# Mutations at the interface of a nanobody and a carrier domain protein

Target, a carrier domain-containing protein from Rhodobacterales: MPENTVSDQAMRAFLRSSVARIAKRPVEEIDDETPIQDYGLTSLEVVILSGSLEDEFGLEIDPALVFEFRTIDLVCERLAGDRG

Starting binder, a nanobody (VHH): QVQLVETGGGLVQAGGSLRLSCAASGRASSFYMTAWFRQAPGTEREFVALILERDFPLYADSVKGRFVISRDNDKNMAYLQMNSLKSEDTAIYYCGALRQPRTDATNPQDVMSYWGQGTQVTVSS

The two are predicted to dock like this:
Amino acid sequence: MPENTVSDQAMRAFLRSSVARIAKRPVEEIDDETPIQDYGLTSLEVVILSGSLEDEFGLEIDPALVFEFRTIDLVCERLAGDRG
Amino acid sequence: QVQLVETGGGLVQAGGSLRLSCAASGRASSFYMTAWFRQAPGTEREFVALILERDFPLYADSVKGRFVISRDNDKNMAYLQMNSLKSEDTAIYYCGALRQPRTDATNPQDVMSYWGQGTQVTVSS
């Protein structure tokens, strides 16, 4: 129960840093509520991002989830529901 | 070491079809991702299509509805069915593969573990 909150914070931090790395932006500029592709990521880069998330946390992630939910906040919220 | 070899390229009339194949030689297992890129003279290599091991395809907008990517893991093969070909599709087509997802990838072309040597596709009008 409490571990879901800690795992969510780690996932958000990872996604912020990964988006920053791919977009070549300071991590401080990455906002959880801004669409990931608004930072300039291509669709291919989004698929790579979903793979990085899979590798880091040992999950199975459908890249369609990232395209559908679009933001770090909504992606993490959906993944928390799926882990539930 | 894994080697990728593309086949199926050639000369075709506009509106025609070709099927490209990408064979993995050696002790290849399943790949996380197999992708096709293409490069016309004087341009950068551009993404065409990919397929993940869970059969998720992604296509470049320029080929959606005309090209179909597929794979056969038992034969270590990936395929690109190219329909309704246009002169703009003329290029060298390269297959690439990624064995496992990469946590620190930043450039799609640099993420691939393996590349083929390419096969020429020429579409005459």

Residues are numbered sequentially along each chain, not by an antibody scheme. All structures and outcomes are computational predictions, untested by experiment.

The site is mostly helical. The binder's framework F47 and CDR2 residues L50, L52, F56 and L58 cover a largely hydrophobic patch formed by target S43, L44, V47, P63, A64 and F67. CDR3 runs from a more polar region around target R21, S52 and D55 to target L44 and I48. Target E54 forms a hydrogen bond with binder Y32 and a salt bridge with binder R54.

Mutations always refer to the binder. Each trial modifies the working design, the best sequence so far, and only improvements are carried forward.

## Trial 1: Q100R and M112F

Binding-wise, the Q100R/M112F variant is predicted to be severely impaired. Neither CDR3 residue has a stable target contact beforehand, yet the variant cannot be placed reliably on the target. The contacts do not explain this loss.

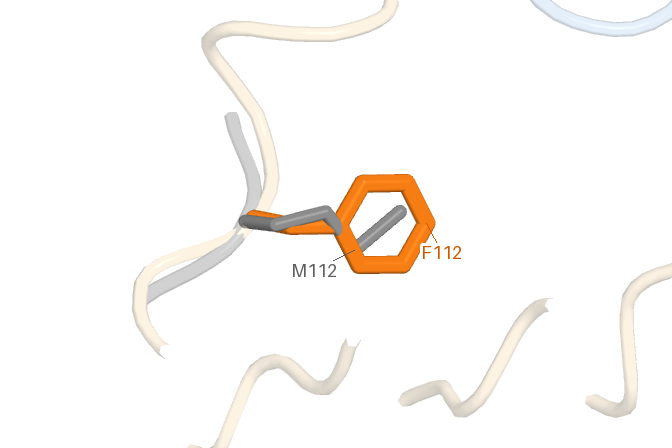
M112F overlaid on the earlier pose, with the old side chain gray and the new one orange; target residues, blue elsewhere, are too distant to draw. Each close-up shows one of several predicted models, with close polar atoms joined by dashes; a bond that most other predictions lack is treated as absent in the text.

## Trial 2: L58Y and R102L

Were the binder to take on L58Y and R102L, the expected result would be a large loss of binding. L58 rests against target S43 and L44, and the R102 backbone hydrogen-bonds to target S52. The variant has no dependable pose. Tyrosine may crowd the patch, or leucine may alter the shape of CDR3.

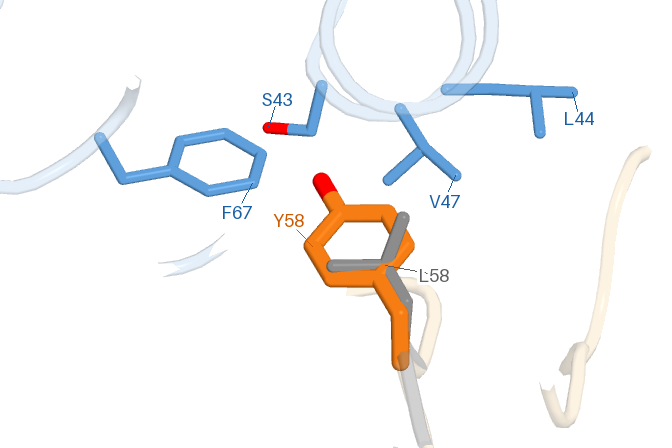
L58Y overlaid on the earlier pose, with target S43, L44, V47 and F67.

## Trial 3: L52P and P101G

For the L52P/P101G variant, the computed strength of binding shrinks sharply. L52 lies against target V47 and P63, and P101 against target G51 and D55; afterwards, the binder's placement is uncertain. Proline could distort CDR2, while glycine could loosen CDR3.

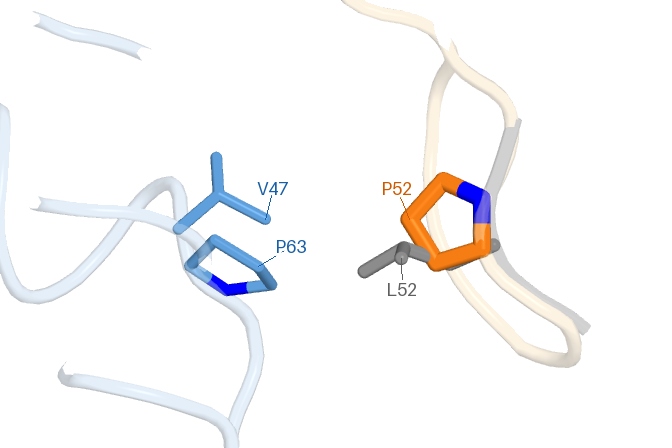
L52P overlaid on the earlier pose, with target V47 and P63.

## Trial 4: L50Y, D104Q and T106S

With L50Y, D104Q and T106S, binding drops steeply, per the model. L50 contacts target V47, while T106 leans on target R21, which D104 only grazes. No reliable complex emerges. Tyrosine may be too large for position 50, although either CDR3 mutation could contribute.

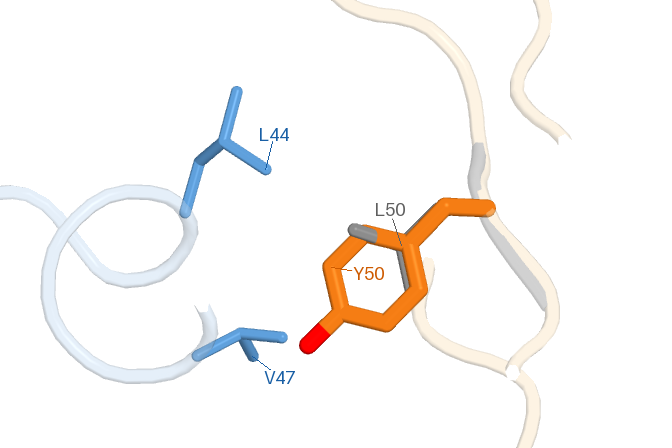
L50Y overlaid on the earlier pose, with target L44 and V47.

## Trial 5: L52Y, R54V and F56I

In terms of predicted binding, L52Y/R54V/F56I is a long step backward from the working design. L52 and F56 together cover target V47, P63, A64 and F67, and R54 pairs with target E54. The variant's pose is unresolved, plausibly because so much of CDR2's contact surface is reshaped at once.

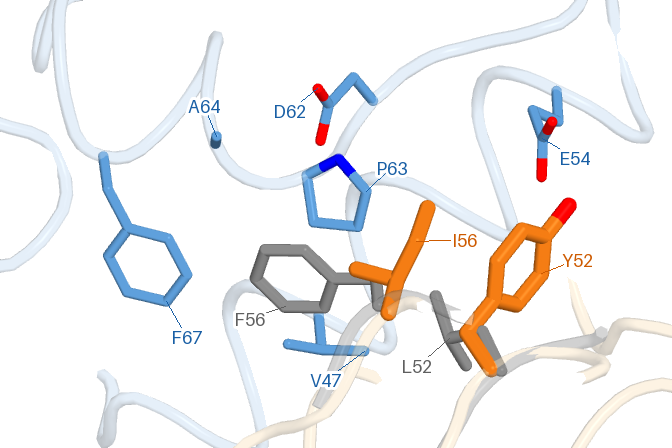
F56I and L52Y overlaid on the earlier pose, with target V47, E54, P63, A64 and F67.

## Trial 6: L52Y and P108D

The L52Y/P108D variant's modelled engagement with the target fades markedly. L52 meets target V47 and P63, and P108 meets target L44 and I48, but the variant finds no convincing position. A bulky phenol and a carboxylate may both suit these nonpolar surfaces poorly.

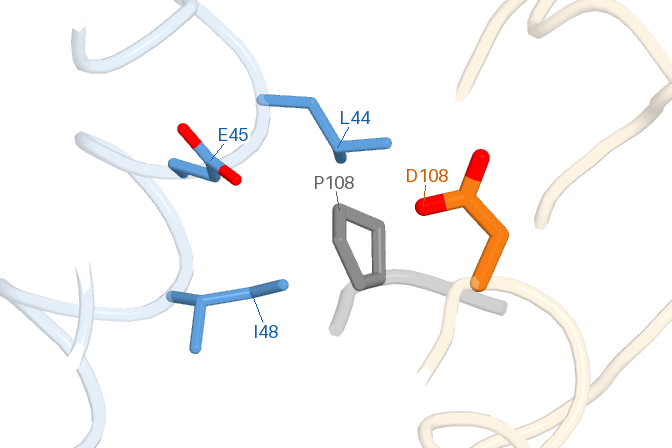
P108D overlaid on the earlier pose, with target L44, E45 and I48.

## Trial 7: L52I and L58M

The L52I/L58M variant is heavily impaired in computed binding. The leucines cover target S43, L44, V47 and P63, and their replacement leaves the pose in doubt. Since both mutations preserve hydrophobicity, side-chain shape probably matters at one or both positions.

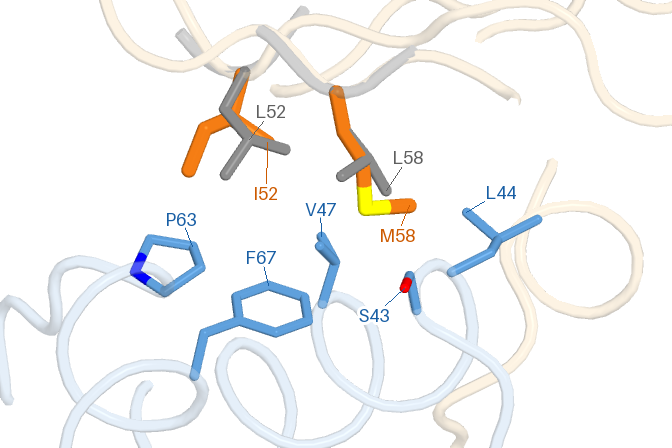
L58M and L52I overlaid on the earlier pose, with target S43, L44, V47, P63 and F67.

## Trial 8: L50F and D104G

Adopting L50F and D104G would bring a large predicted loss of binding. L50's contact with target V47 and D104's faint one with target R21 give way to an uncertain arrangement. As in trial 4, an aromatic ring may not fit at position 50, but both trials also remove D104.

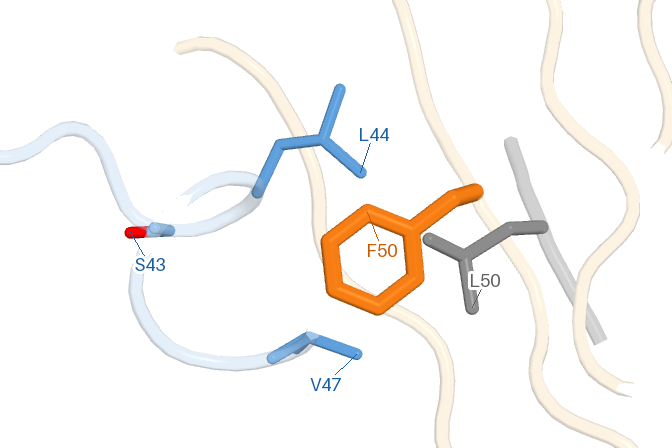
L50F with target S43, L44 and V47.

## Trial 9: T103S and S113D

For the T103S/S113D variant, the predicted strength of binding grows. T103 contacts target F14 and hydrogen-bonds to target D55, with backbone hydrogen bonds to target R21 and S52. S103 nestles against target F14, D55 and E56, makes backbone hydrogen bonds with R21 and D55, and gains a hydrogen bond to E56.

Losing the methyl group may let the loop settle closer. Position 113 has no lasting contact before or after, though its contribution cannot be excluded. Both mutations enter the working design.

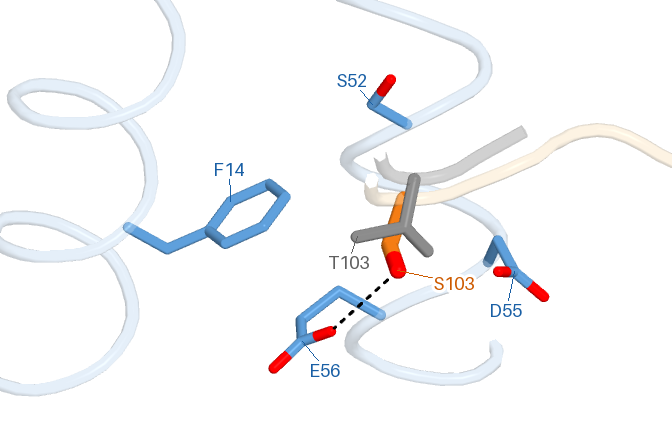
T103S with target F14, S52, D55 and E56.

## Trial 10: Y32E and S103Y

With Y32E and S103Y, modelled binding drops sharply. Y32, in CDR1, hydrogen-bonds to target E54, and S103 sits among target F14, D55 and E56. The variant cannot be positioned with confidence. Glutamate may repel target E54, and tyrosine probably overfills the space serine occupies.

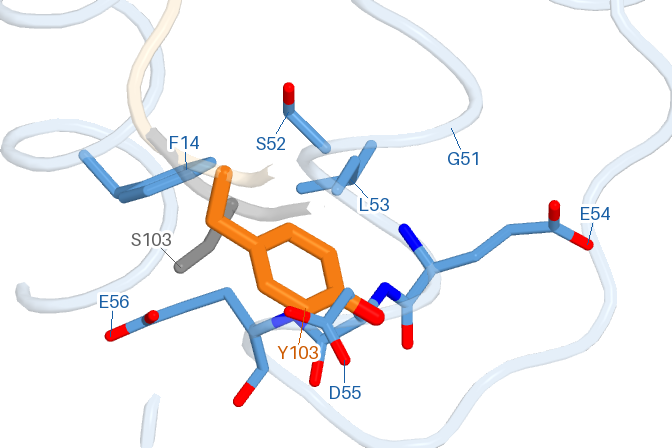
S103Y overlaid on the earlier pose, with target F14, S52, D55 and E56.

## Trial 11: L50R and R102A

In computed binding, L50R/R102A is a major step backward. L50 contacts target V47 and the R102 backbone bonds to target S52, whereas the variant has no trustworthy interface. Arginine would bring bulk and charge to a hydrophobic patch, and the lost R102 side chain may help organize CDR3.

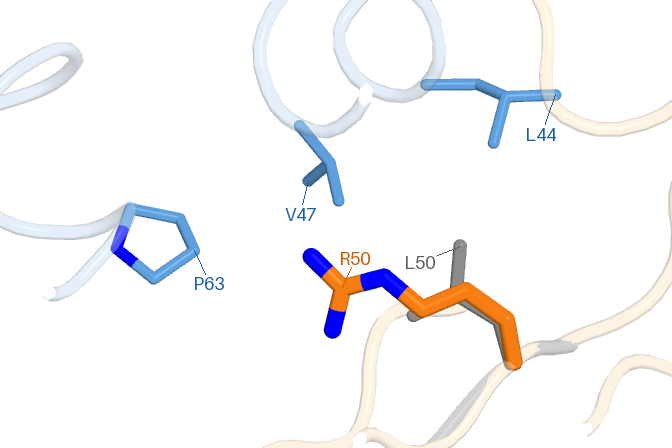
L50R overlaid on the earlier pose, with target L44, V47 and P63.

## Trial 12: Y32A, D104Q and A105E

The Y32A/D104Q/A105E variant's engagement is expected to fade greatly. Beforehand, Y32 bonds to target E54, D104 brushes target R21, and A105 makes a backbone hydrogen bond with that arginine. Although glutamate might seem a natural partner for target R21, no credible pose results, and the responsible mutation cannot be singled out.

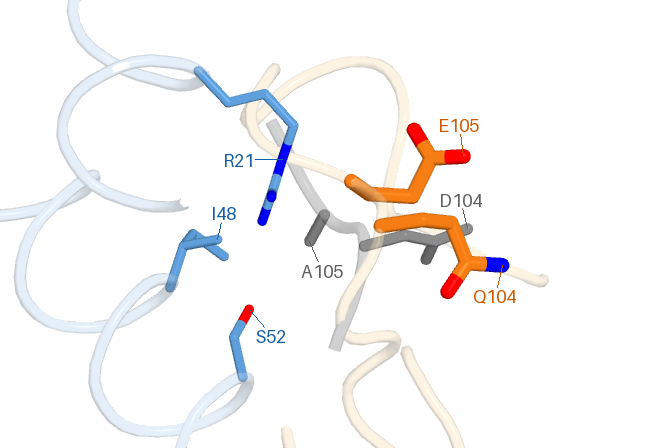
A105E and D104Q overlaid on the earlier pose, with target R21, I48 and S52.

## Trial 13: F56L and P108R

Binding-wise, the F56L/P108R variant is predicted to be badly impaired. Where F56 covers target P63, A64 and F67, L56 merely skims D62 and P63. R108 loses proline's hold on target L44 and I48.

The interface also shifts: binder L58 trades target L44 for F67, while binder F37 and V111 reach target L44 and I48, respectively. These new contacts apparently cannot replace the hydrophobic packing lost.

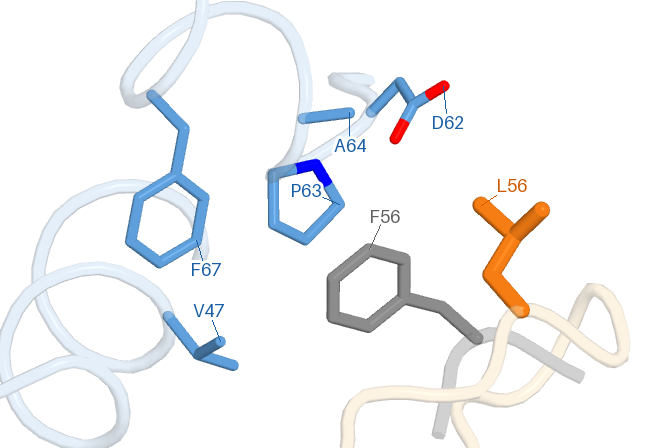
F56L with target V47, D62, P63, A64 and F67.

## Trial 14: R54N and Q100R

Were the binder to take on R54N and Q100R, the computed result would be improved binding. R54 forms a salt bridge with target E54 and lies against target E60, whereas N54 only grazes target D62 and P63. Binder Y32 also loses its hydrogen bond to target E54, and position 100 remains without a stable contact.

The contacts do not account for the gain, but both mutations are carried forward. Q100R's presence here casts suspicion on M112F in trial 1, though the surrounding sequence differs.

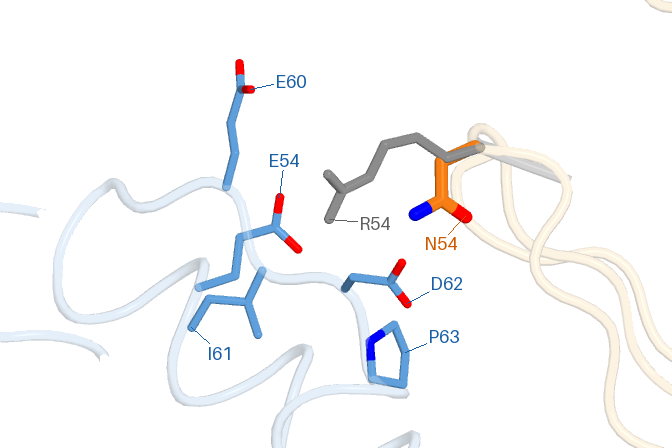
R54N with target E54, E60, I61, D62 and P63.

## Trial 15: Y32N, P101S and P108G

For the Y32N/P101S/P108G variant, modelled binding strength shrinks drastically. Y32 is by now peripheral, but P101 still lies against target G51 and D55, and P108 against target L44 and I48. The variant's placement is unreliable, perhaps because CDR3 loses nonpolar surface and rigidity together.

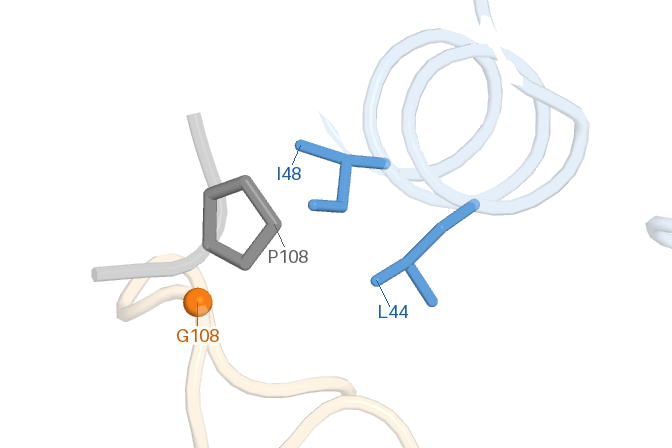
P108G with target L44 and I48.

## Trial 16: L58F, R102L and D104N

With L58F, R102L and D104N, binding falls steeply, per the model. L58 contacts target S43 and L44, the R102 backbone bonds to target S52, and D104 lightly touches target R21 and S52. The new pose is doubtful. As in trial 2, an aromatic residue at position 58 accompanies R102L, so their effects remain entangled.

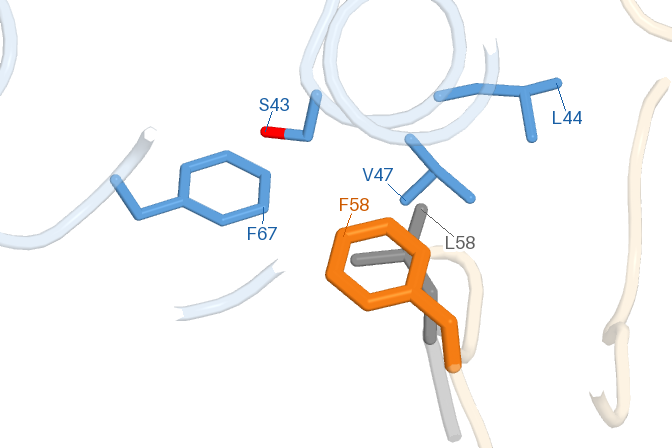
L58F with target S43, L44, V47 and F67.

## Trial 17: P101L and S103Y

In terms of expected binding, P101L/S103Y falls far behind the working design. P101 and S103 fit against target F14, G51, D55 and E56, with S103 making backbone hydrogen bonds to target R21 and D55. No well-defined complex remains, suggesting that this stretch has little room for larger side chains.

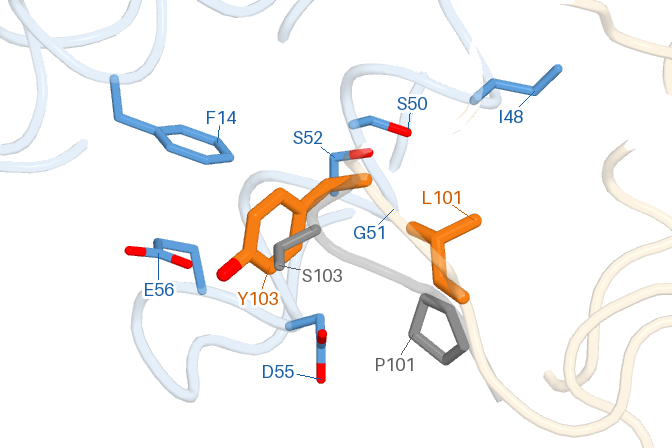
S103Y and P101L overlaid on the earlier pose, with target F14, G51, S52, D55 and E56.

## Trial 18: E53R, P57R and P108I

The E53R/P57R/P108I variant's engagement with the target is predicted to intensify. Binder E53 has no regular partner, but R53 forms a salt bridge with target E54. I108 keeps proline's contact with target I48, though not with L44, and position 57 stays without a stable contact. Binder F56 additionally reaches target V47, and S103 regains a backbone hydrogen bond to target S52.

Charge reversal beside an acidic residue is a plausible source of the gain, but it is not tested alone. All three mutations are kept.

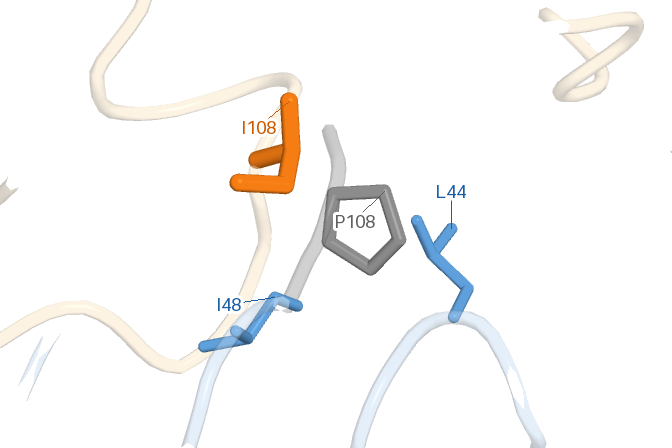
P108I with target L44 and I48.

## The design combining E53R, R54N, P57R, Q100R, T103S, P108I and S113D

The best design overall comes from trial 18: QVQLVETGGGLVQAGGSLRLSCAASGRASSFYMTAWFRQAPGTEREFVALILRNDFRLYADSVKGRFVISRDNDKNMAYLQMNSLKSEDTAIYYCGALRRPRSDATNIQDVMDYWGQGTQVTVSS

Its predicted binding is far better than that of the starting nanobody, and its interface is modelled with confidence.

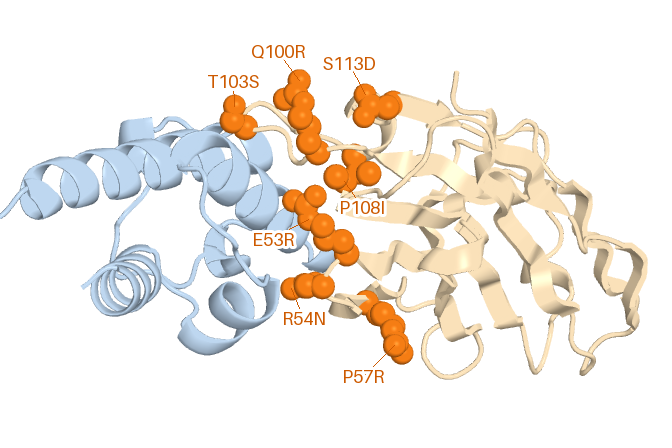
The final complex, with the target pale blue, the binder pale orange and side chains that differ from the start as orange spheres.

## What the target asks of a binder

Every trial combines mutations, so preferences at single positions are inferences. Over the hydrophobic patch, the predictions favor keeping binder F47, the aromatic F56, and leucines at 50, 52 and 58. Position 108 suits a nonpolar residue, isoleucine or proline, against target I48.

In the polar region, they favor proline at binder position 101 and a small hydroxyl side chain at 103, with residues 102 to 105 supporting backbone hydrogen bonds to target R21, S52 and D55. Arginine at binder position 53 complements target E54, whereas the original bonds from binder Y32 and R54 appear dispensable.

The predictions disfavor variants with aromatic or charged replacements for the CDR2 leucines, and even the conservative pair L52I/L58M. They also argue against shrinking F56, enlarging residue 103, replacing P101 or R102, and placing glycine or a charge at 108.